# Shaping a minibinder against an anti-sigma factor antagonist

The target is an anti-sigma factor antagonist from Micromonosporaceae, or possibly one domain of it.

Target sequence: MELLLSSEQGHDCTIVAVTGDLDLSTSHQLRRRLQTAIEEGARQVVVDLGGVGFMDSSALGMLVVTFKQLRNLGGRLCLAAPRGITRTVIEITAVDKAIDVYDTVAEAEASAAGR

The site spans target helices carrying Ser57 to Lys68 and Ile85 to Ala98, with neighboring loop residues such as Asp21, Asp23, Phe54 and Asp56. The binder has 67 residues and three helices.

Starting binder: QKTLIEEAIETSDDEEEIQKALEKILAKKLKKYLKKNDDDDDEEDKKFKKRFKKSFEETQKLLQQQQ

Modelled complex:
């Protein structure tokens, strides 16, 4: 099953929107899109999880490593609009204490502009 | 004070180690969460729980391949 992925420029950030399920079979697609954005110079990256219905440890692990990669480059990765079980997974693993999580994409964009 | 997972995330750059740590946390907490009763679960909740269990089992098998 494939993800639907899109990238847009926000207020001094890049927004990668994801629709579908993030698991072992699909995580590589999002990883590739994020790596492409970084290769093109993105440093403030928002991953919009509003369309994500499922997420597991493989997806979380990939997001954490990308967060650390961006931080080492002087940038930042954050998550926006996680819902349902996706939000639960982020919270019970305490990943939200390491990676910033916003209720909406607009709030995540505002955090990038405010520095 | 930072949680144990926050410290694991900060001290490791190896994705596989991070994924294993996350999976251990999920296995412990999510099994408890999913097994908590669910007498009134609707069909959508049952479908999510079944898929989560399957994904968890598949991830455990992949992690075992690296022994």
């Amino acid at each position: 099953m494939e993800l639907l992925l899109s990238s847009e420029q926000g207020h001094d950030c890049t927004i990668v929107a994801v629709t579908g399920d993030l698991d072992l079979s699909t995580s590589h697609q999002l990883r590739r899109r994020l790596q492409t954005a970084i290769e093109e110079g993105a440093r403030q990256v928002v991953v919009d999880l509003g369309g994500v219905g499922f997420m597991d440890s493989s997806a979380l692990g990939m997001l954490v490593v990308t967060f650390k990669q961006l931080r080492n480059l002087g940038g930042r990765l954050c998550l926006a609009a996680p819902r349902g079980i996706t939000r639960t997974v982020i919270e019970i693993t305490a990943v939200d204490k390491a990676i910033d999580v916003y209720d909406t994409v607009a709030e995540a964009e505002a955090s990038a502009a405010g520095r | 004070q930072k949680t144990l997972i926050e410290e694991a995330i900060e001290t490791s750059d190896d994705e596989e180690e991070i994924q294993k740590a996350l999976e251990k946390i999920l296995a412990k907490k999510l099994k408890k969460y999913l097994k908590k009763n669910d007498d009134d679960d609707d069909e959508e909740d049952k479908k999510f729980k079944k898929r989560f269990k399957k994904s968890f089992e598949e991830t455990q098998k992949l992690l075992q391949q690296q022994q």

All structures and outcomes here are model predictions, and none comes from an experiment. Every mutation is in the binder, and each variant is compared with the baseline, the best design up to that point.

## 1. Positions 23 and 51

Binder Glu23 hydrogen-bonds to target Ser57, while binder Arg51 touches target Phe54 and forms salt bridges with Asp21 and Asp23. What follows from p.Glu23Lys with p.Arg51Tyr?

Prediction: The variant is about level by the score, and the baseline stays. Lys23 only grazes target Ser57, and Tyr51 lies against target Phe54, Ile85 and Val89. New nonpolar contact may offset the lost polar bonds.

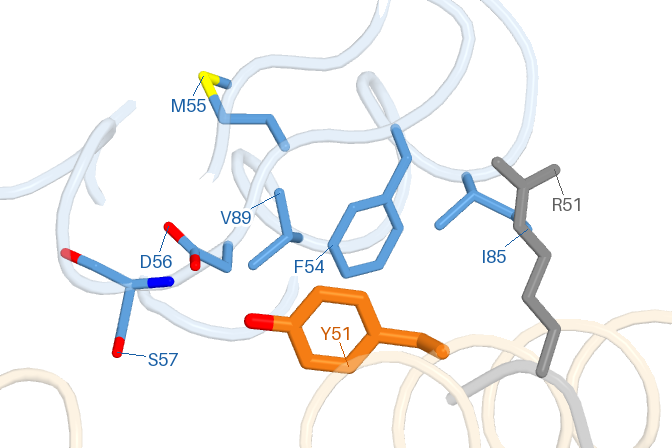
The p.Arg51Tyr site near target Phe54, Ile85 and Val89, with the old binder overlaid on the new pose (old side chain gray, new orange, target blue). In every panel, a dashed line is a polar contact in that particular model; the discussion ignores those that don't recur across predictions.

## 2. Positions 23 and 52

Binder Phe52 rests on target Phe54 and Val89. How does p.Phe52Tyr fare alongside p.Glu23Leu, which replaces the hydrogen-bond partner of target Ser57?

Prediction: Binding is about as likely as before, by the model, so neither is kept. Leu23 still touches target Ser57, and Tyr52 meets target Phe54 and Asp56 but leaves Val89, perhaps an even exchange.

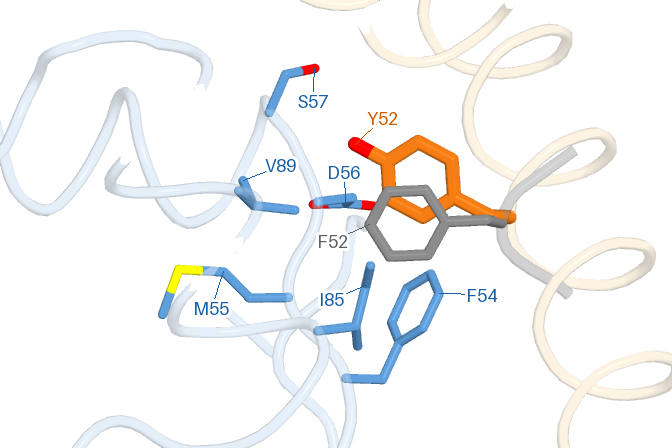
The p.Phe52Tyr site with target Phe54, Asp56 and Val89.

## 3. Position 19

Binder Gln19 sits against target Ser57 and Ser58. What does the larger ring of p.Gln19Tyr do?

Prediction: The score is essentially unchanged, and glutamine stays. Tyr19 contacts target Ser58 and Gly61 and hydrogen-bonds to the Met62 backbone. Losses elsewhere, including the salt bridge from binder Asp13 to target Lys68, may cancel the benefit.

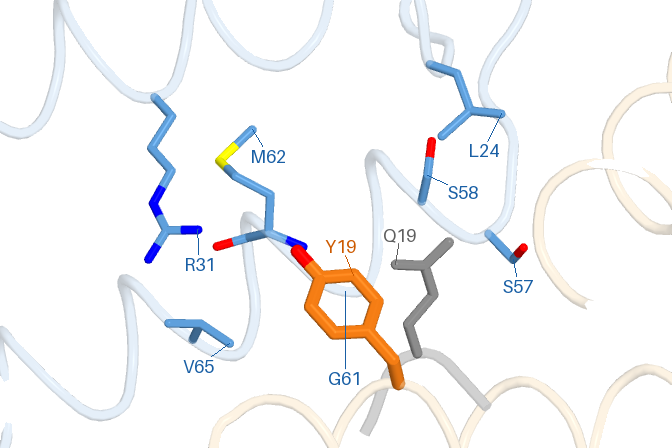
The p.Gln19Tyr site with target Ser58, Gly61 and Met62.

## 4. Positions 9 and 15

Binder Ile9 touches target Val64 and Lys68, and binder Glu15 pairs with target Arg31 while covering Gly61, Met62 and Val65. What comes of p.Ile9Leu with p.Glu15Pro?

Prediction: There is no clear gain or loss, and the baseline holds. The pose shifts, with Leu9 also reaching target Phe67 and Pro15 hardly meeting Val65. The repacking may compensate for the missing salt bridge.

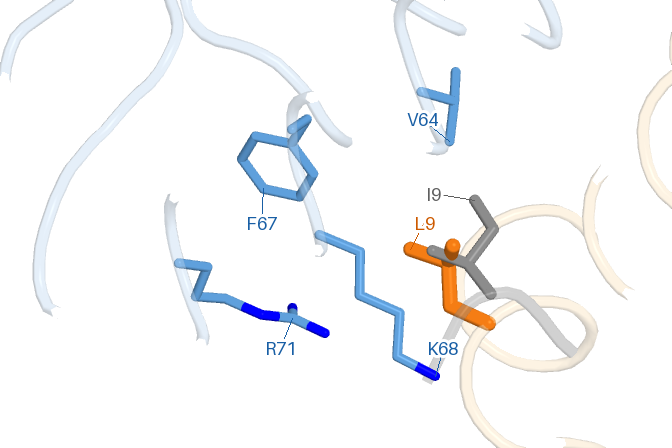
The p.Ile9Leu site with target Val64, Phe67 and Lys68, the old binder overlaid on the new pose.

## 5. Position 26

Binder Leu26, in the second helix, lies against target Ser57, Val89 and Thr93. What is the effect of p.Leu26Lys?

Prediction: The mutation is predicted to weaken binding and is dropped. The model cannot place the binder reliably. This largely nonpolar patch probably suits leucine and offers little to pay for burying a charge.

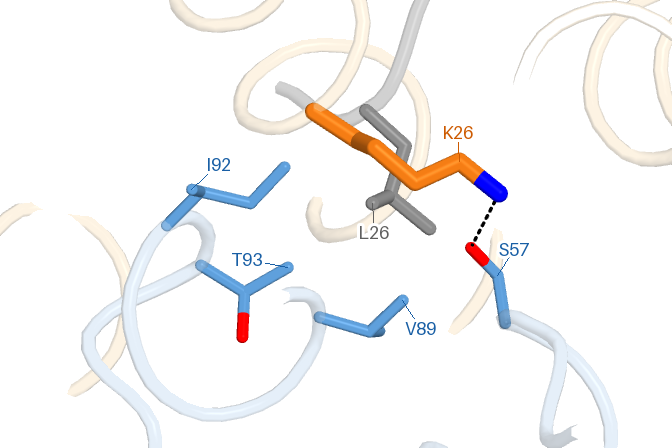
The p.Leu26Lys site with target Ser57, Val89 and Thr93.

## 6. Position 51

Binder Arg51, in the third helix, bridges to target Asp21 and Asp23 and leans on Phe54. How does p.Arg51Lys compare?

Prediction: The two score alike, and arginine remains. Lys51 retains target Asp21 and Phe54 but loses Asp23, suggesting that this salt bridge is dispensable.

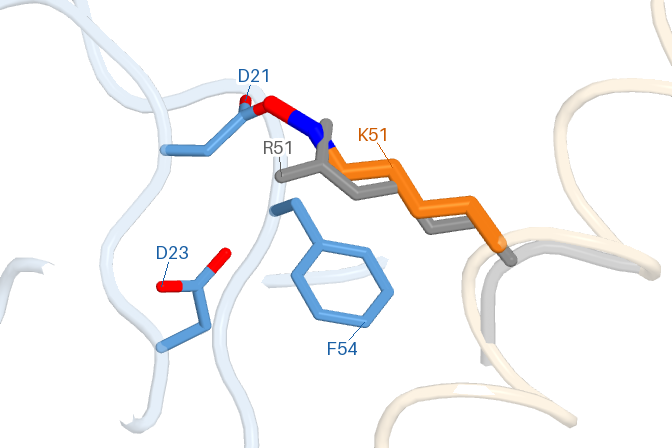
The p.Arg51Lys site with target Asp21, Asp23 and Phe54.

## 7. Positions 6 and 48

Binder Glu6 touches target Lys97, and binder Phe48 touches target Ile85. What happens with p.Glu6Tyr and p.Phe48Tyr?

Prediction: The model sees little difference, so the baseline stands. Tyr6 adds a hydrogen bond to the backbone of target Lys97, while Tyr48 has no lasting contact. The effects may cancel, or both may be small.

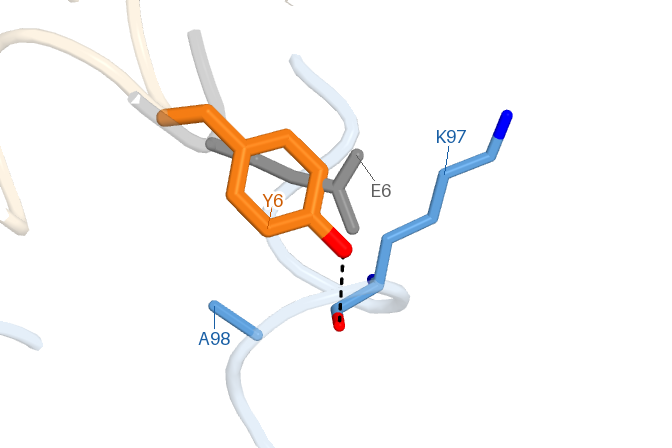
The p.Glu6Tyr site with target Lys97 and Ala98.

## 8. Positions 5 and 26

Binder Ile5 meets target Ala94, and binder Leu26 meets target Ser57, Val89 and Thr93. Where do p.Ile5Val and p.Leu26Asn lead?

Prediction: This pair is a predicted loss and is discarded. No dependable pose emerges. Polar asparagine on a nonpolar patch is the likelier cause, given the lysine result, though the shorter valine may contribute.

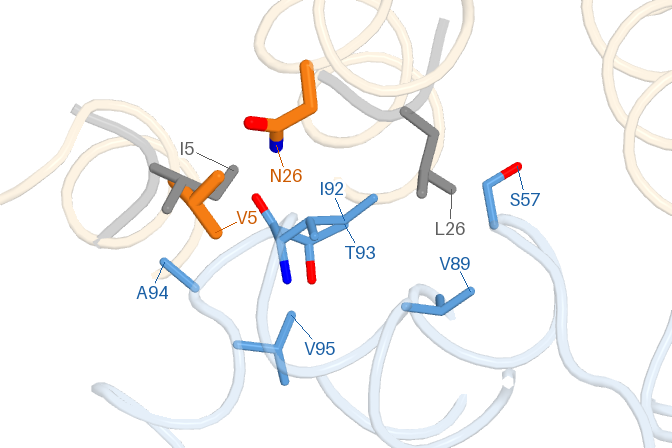
The p.Leu26Asn and p.Ile5Val sites with target Val89, Thr93 and Ala94, the variant overlaid on the earlier pose.

## 9. Positions 9 and 30

Binder Ile9 rests on target Val64 and Lys68, while binder Leu30 just brushes target Ile92. What about p.Ile9Phe with p.Leu30Val?

Prediction: The variant is less likely to bind, by the model, and is set aside. Its placement is uncertain. A ring may be too bulky where isoleucine and leucine fit, or valine may destabilize the second helix.

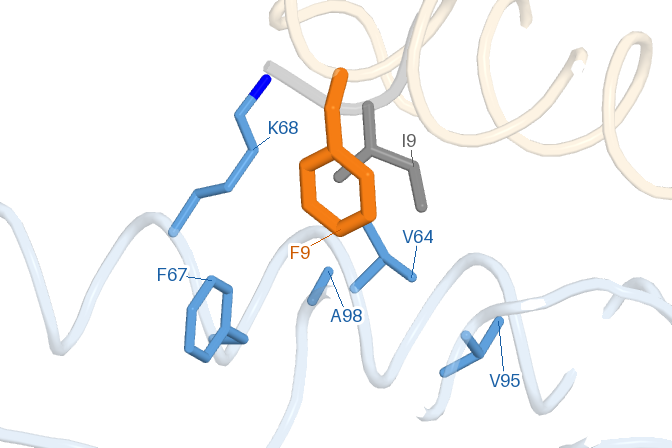
The p.Ile9Phe site with target Val64, Phe67 and Lys68.

## 10. Positions 19 and 62

Binder Gln19 contacts target Ser57 and Ser58, and binder Leu62 contacts target Leu24. How do p.Gln19Thr and p.Leu62Tyr perform together?

Prediction: The pair is superior by the score and enters the baseline. Both new residues keep the same partners, so the contacts do not explain the gain, and neither mutation can be credited alone.

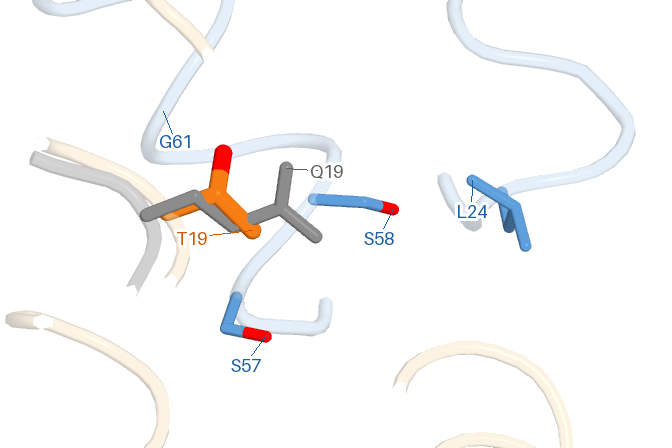
The p.Gln19Thr site with target Ser57 and Ser58.

## 11. Position 52

In this baseline, binder Phe52 touches only target Phe54. What does p.Phe52Tyr do by itself?

Prediction: Expected binding stays about the same, and phenylalanine is retained. Tyr52 also touches only target Phe54, so its hydroxyl apparently finds no partner there.

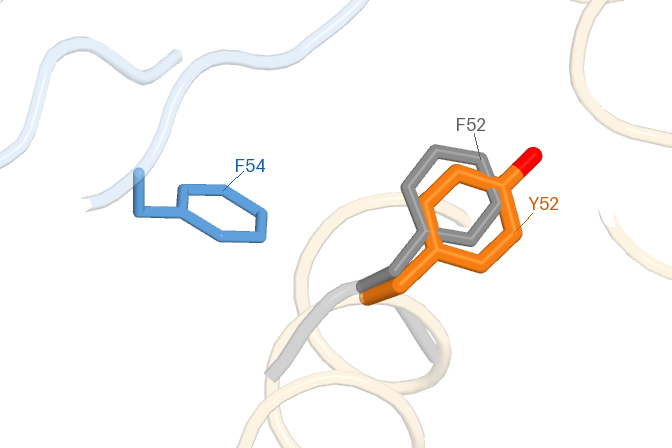
The p.Phe52Tyr site with target Phe54.

## 12. Positions 12 and 48

Binder Ser12, in a loop, makes a backbone hydrogen bond to target Lys68, and binder Phe48 contacts target Phe54 and Ile85. What results from p.Ser12Thr with p.Phe48Thr?

Prediction: A predicted gain carries both into the baseline. Thr12 scarcely touches target Lys68, and Thr48 keeps only Ile85. These reduced contacts do not account for the result, although removing a ring might give neighbors room.

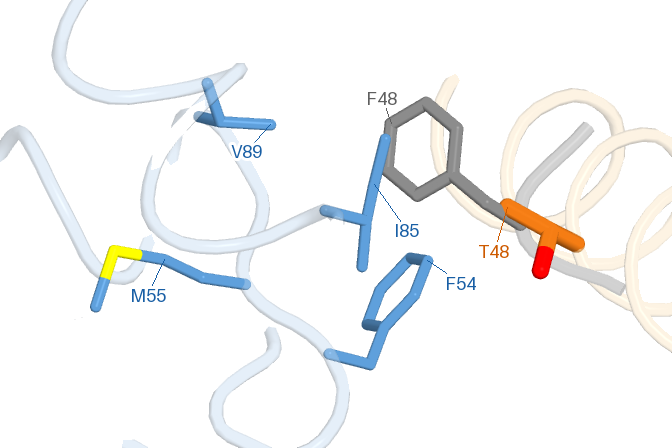
The p.Phe48Thr site with target Phe54 and Ile85.

## 13. Position 52

Binder Phe52 now lies among target Phe54, Ile85 and Val89. What does p.Phe52Tyr do in this setting?

Prediction: The score hardly moves, and the baseline is unchanged. Tyr52 keeps those partners, adds target Met55 and Asp56, and hydrogen-bonds to the Met55 backbone. The new bond may only repay the cost of taking the hydroxyl out of water.

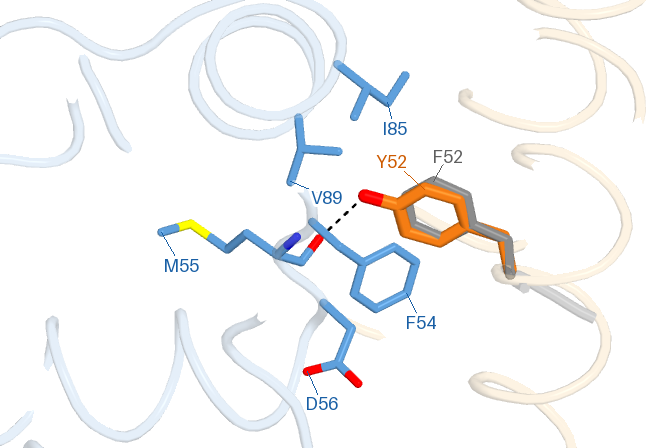
The p.Phe52Tyr site with target Phe54, Met55, Asp56, Ile85 and Val89.

## 14. Positions 19 and 26

Binder Thr19 touches target Ser57 and Ser58, while binder Leu26 spans target Asp56, Ser57, Val89, Ile92 and Thr93. What is the outcome of p.Thr19Ser with p.Leu26Met?

Prediction: Inferior by the score, the variant is not kept. Ser19 only skims the target, and Met26 loses target Ile92. Either loss of packing could be responsible, and being nonpolar may not be enough at position 26.

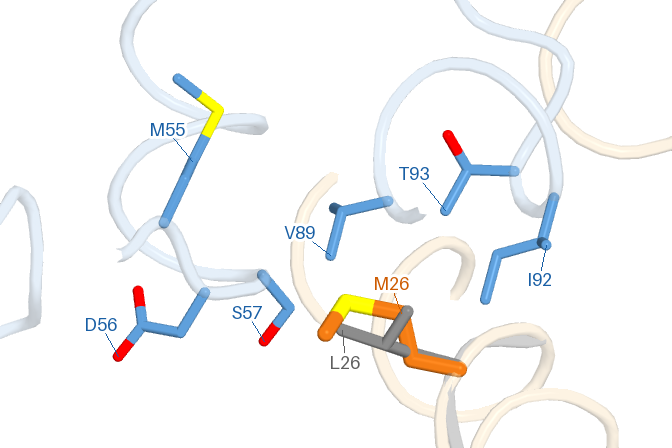
The p.Leu26Met site with target Val89, Ile92 and Thr93.

## 15. Position 23

Binder Glu23 hydrogen-bonds to target Ser57. What does p.Glu23Leu do on its own?

Prediction: It is predicted to strengthen binding and joins the baseline. Leu23 rests against target Ser57 without that bond. Leucine favors helices and removes a charge near target Asp56, which may help. Context seems to matter, since leucine and lysine each gave no gain when paired with another mutation in the starting design.

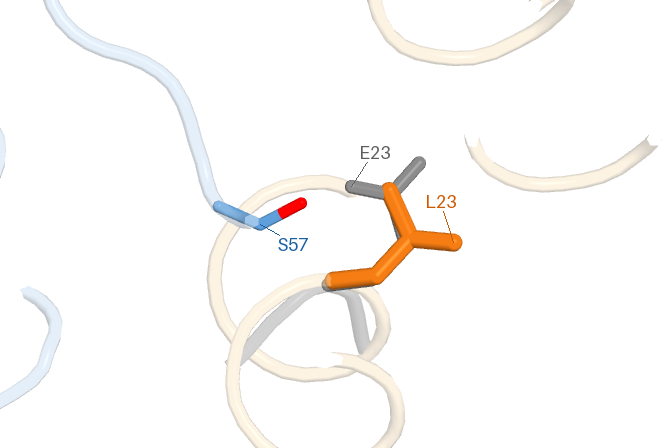
The p.Glu23Leu site with target Ser57.

## 16. Positions 3 and 26

Binder Thr3 touches target Ala94, and binder Leu26 covers target Ser57, Val89, Ile92 and Thr93. How do p.Thr3Tyr and p.Leu26Arg fare?

Prediction: The predicted loss is large, and both are dropped. Tyr3 makes no persistent contact, and Arg26 touches only target Asp56. Abandoning the nonpolar patch is a plausible cause, consistent with the other replacements of Leu26, though Tyr3 may share the blame.

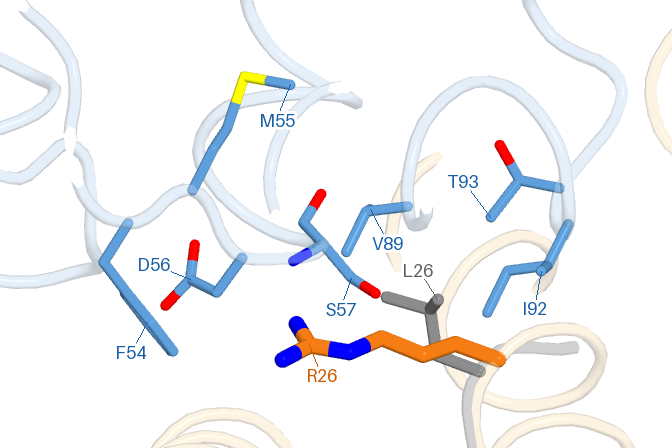
The p.Leu26Arg site with target Asp56, Val89, Ile92 and Thr93.

## 17. Positions 29 and 52

Binder Lys29 leans on target Ile92, and binder Phe52 on target Phe54, Ile85 and Val89. What does combining p.Lys29Gly with p.Phe52Tyr bring?

Prediction: The variant is more likely to bind, by the model, and becomes the baseline. Gly29 is almost clear of target Ile92, while Tyr52 again adds target Asp56 and the hydrogen bond to the Met55 backbone. Tyrosine alone was neutral in earlier baselines, so the gain may come from glycine, the combination or the changed background.

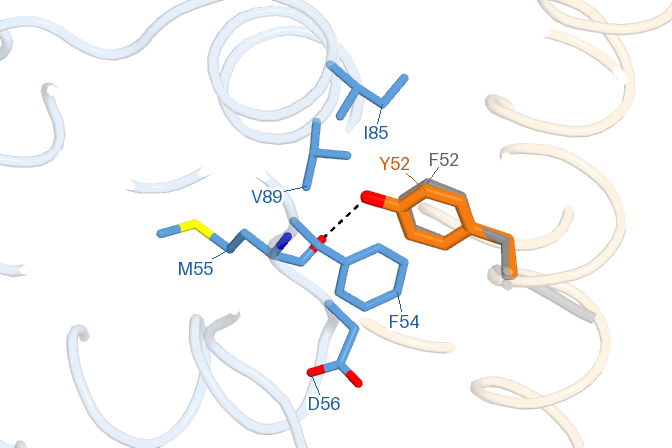
The p.Phe52Tyr site with target Phe54, Met55, Asp56, Ile85 and Val89.

## 18. Positions 22 and 58

Binder Leu22 sits against target Ser57, Leu60 and Thr93, while binder Glu58 grazes target Leu24. What follows from p.Leu22Glu with p.Glu58Asp?

Prediction: Binding is predicted to weaken, so the baseline stays. Glu22 hydrogen-bonds to the backbone of target Gly61, but both it and binder Ile25 lose target Thr93. Asp58 remains marginal. A charge beside target Leu60 is the likelier problem, though it is not tested alone.

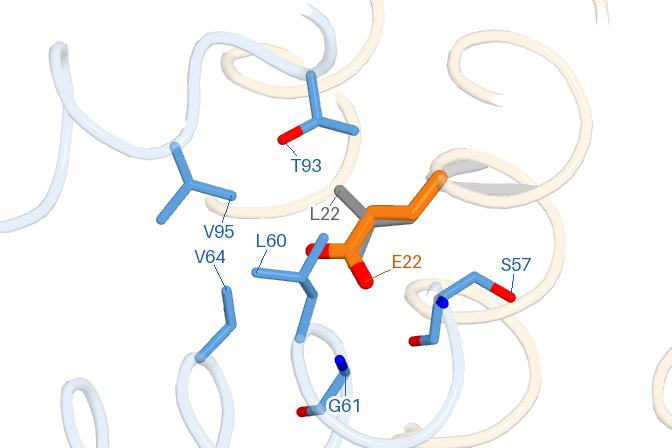
The p.Leu22Glu site with target Leu60, Gly61 and Thr93.

## 19. Positions 5 and 22

Binder Ile5 contacts target Ala94 and Val95, and binder Leu22 contacts target Ser57, Leu60 and Thr93. What do p.Ile5Leu and p.Leu22Ile change?

Prediction: The score is much the same, and neither is adopted. Leu5 retains only target Val95, while Ile22 keeps all of leucine's partners. Both sites seem to tolerate a nonpolar residue of equal size.

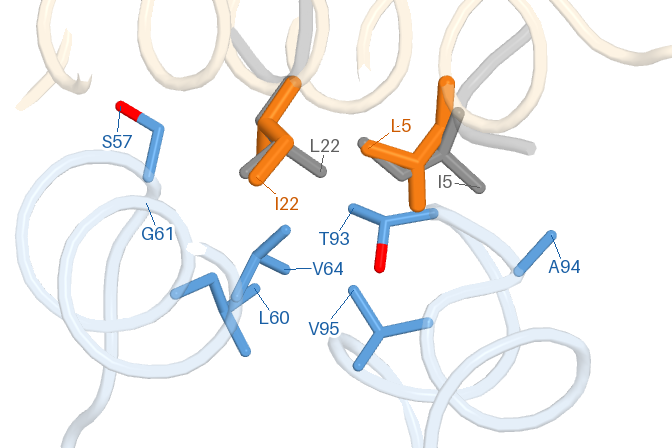
The p.Leu22Ile and p.Ile5Leu sites with target Leu60, Thr93, Ala94 and Val95.

## What this target wants from a binder

The best design is the baseline set by variant 17, carrying p.Ser12Thr, p.Gln19Thr, p.Glu23Leu, p.Lys29Gly, p.Phe48Thr, p.Phe52Tyr and p.Leu62Tyr. It is far superior to the start by the score, and its interface is predicted with confidence.

Final binder: QKTLIEEAIETTDDEEEITKALLKILAKGLKKYLKKNDDDDDEEDKKTKKRYKKSFEETQKYLQQQQ

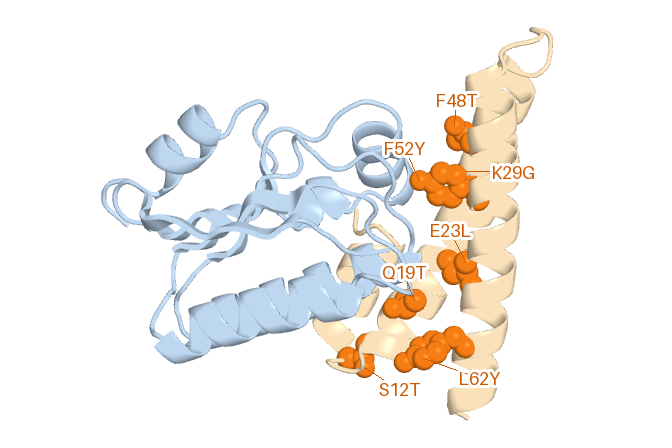
The final complex, with the target pale blue, the binder pale orange and side chains that differ from the start as orange spheres.

The predictions favor a nonpolar center on the binder's second helix: leucine at 26 against target Val89, Ile92 and Thr93, and leucine or isoleucine at 22 against target Leu60. On the first helix, isoleucine or leucine suits position 5, near target Val95, and position 9, near target Val64 and Lys68. An aromatic ring at 52 covers target Phe54, Ile85 and Val89.

Around this center, the model favors leucine at 23 beside target Ser57 in the later background. Threonine at 12, 19 and 48, glycine at 29 and tyrosine at 52 and 62 are favored only as members of pairs. Salt bridges from binder Glu15 and Arg51 persist, but variants lacking them score about the same.

The predictions argue most strongly against replacing binder Leu26, particularly with a charged or polar residue. With less certainty, they also discourage a charge at 22 and a bulky ring at 9. An added hydrogen bond does not by itself signal a predicted gain, especially when nonpolar packing is lost in exchange.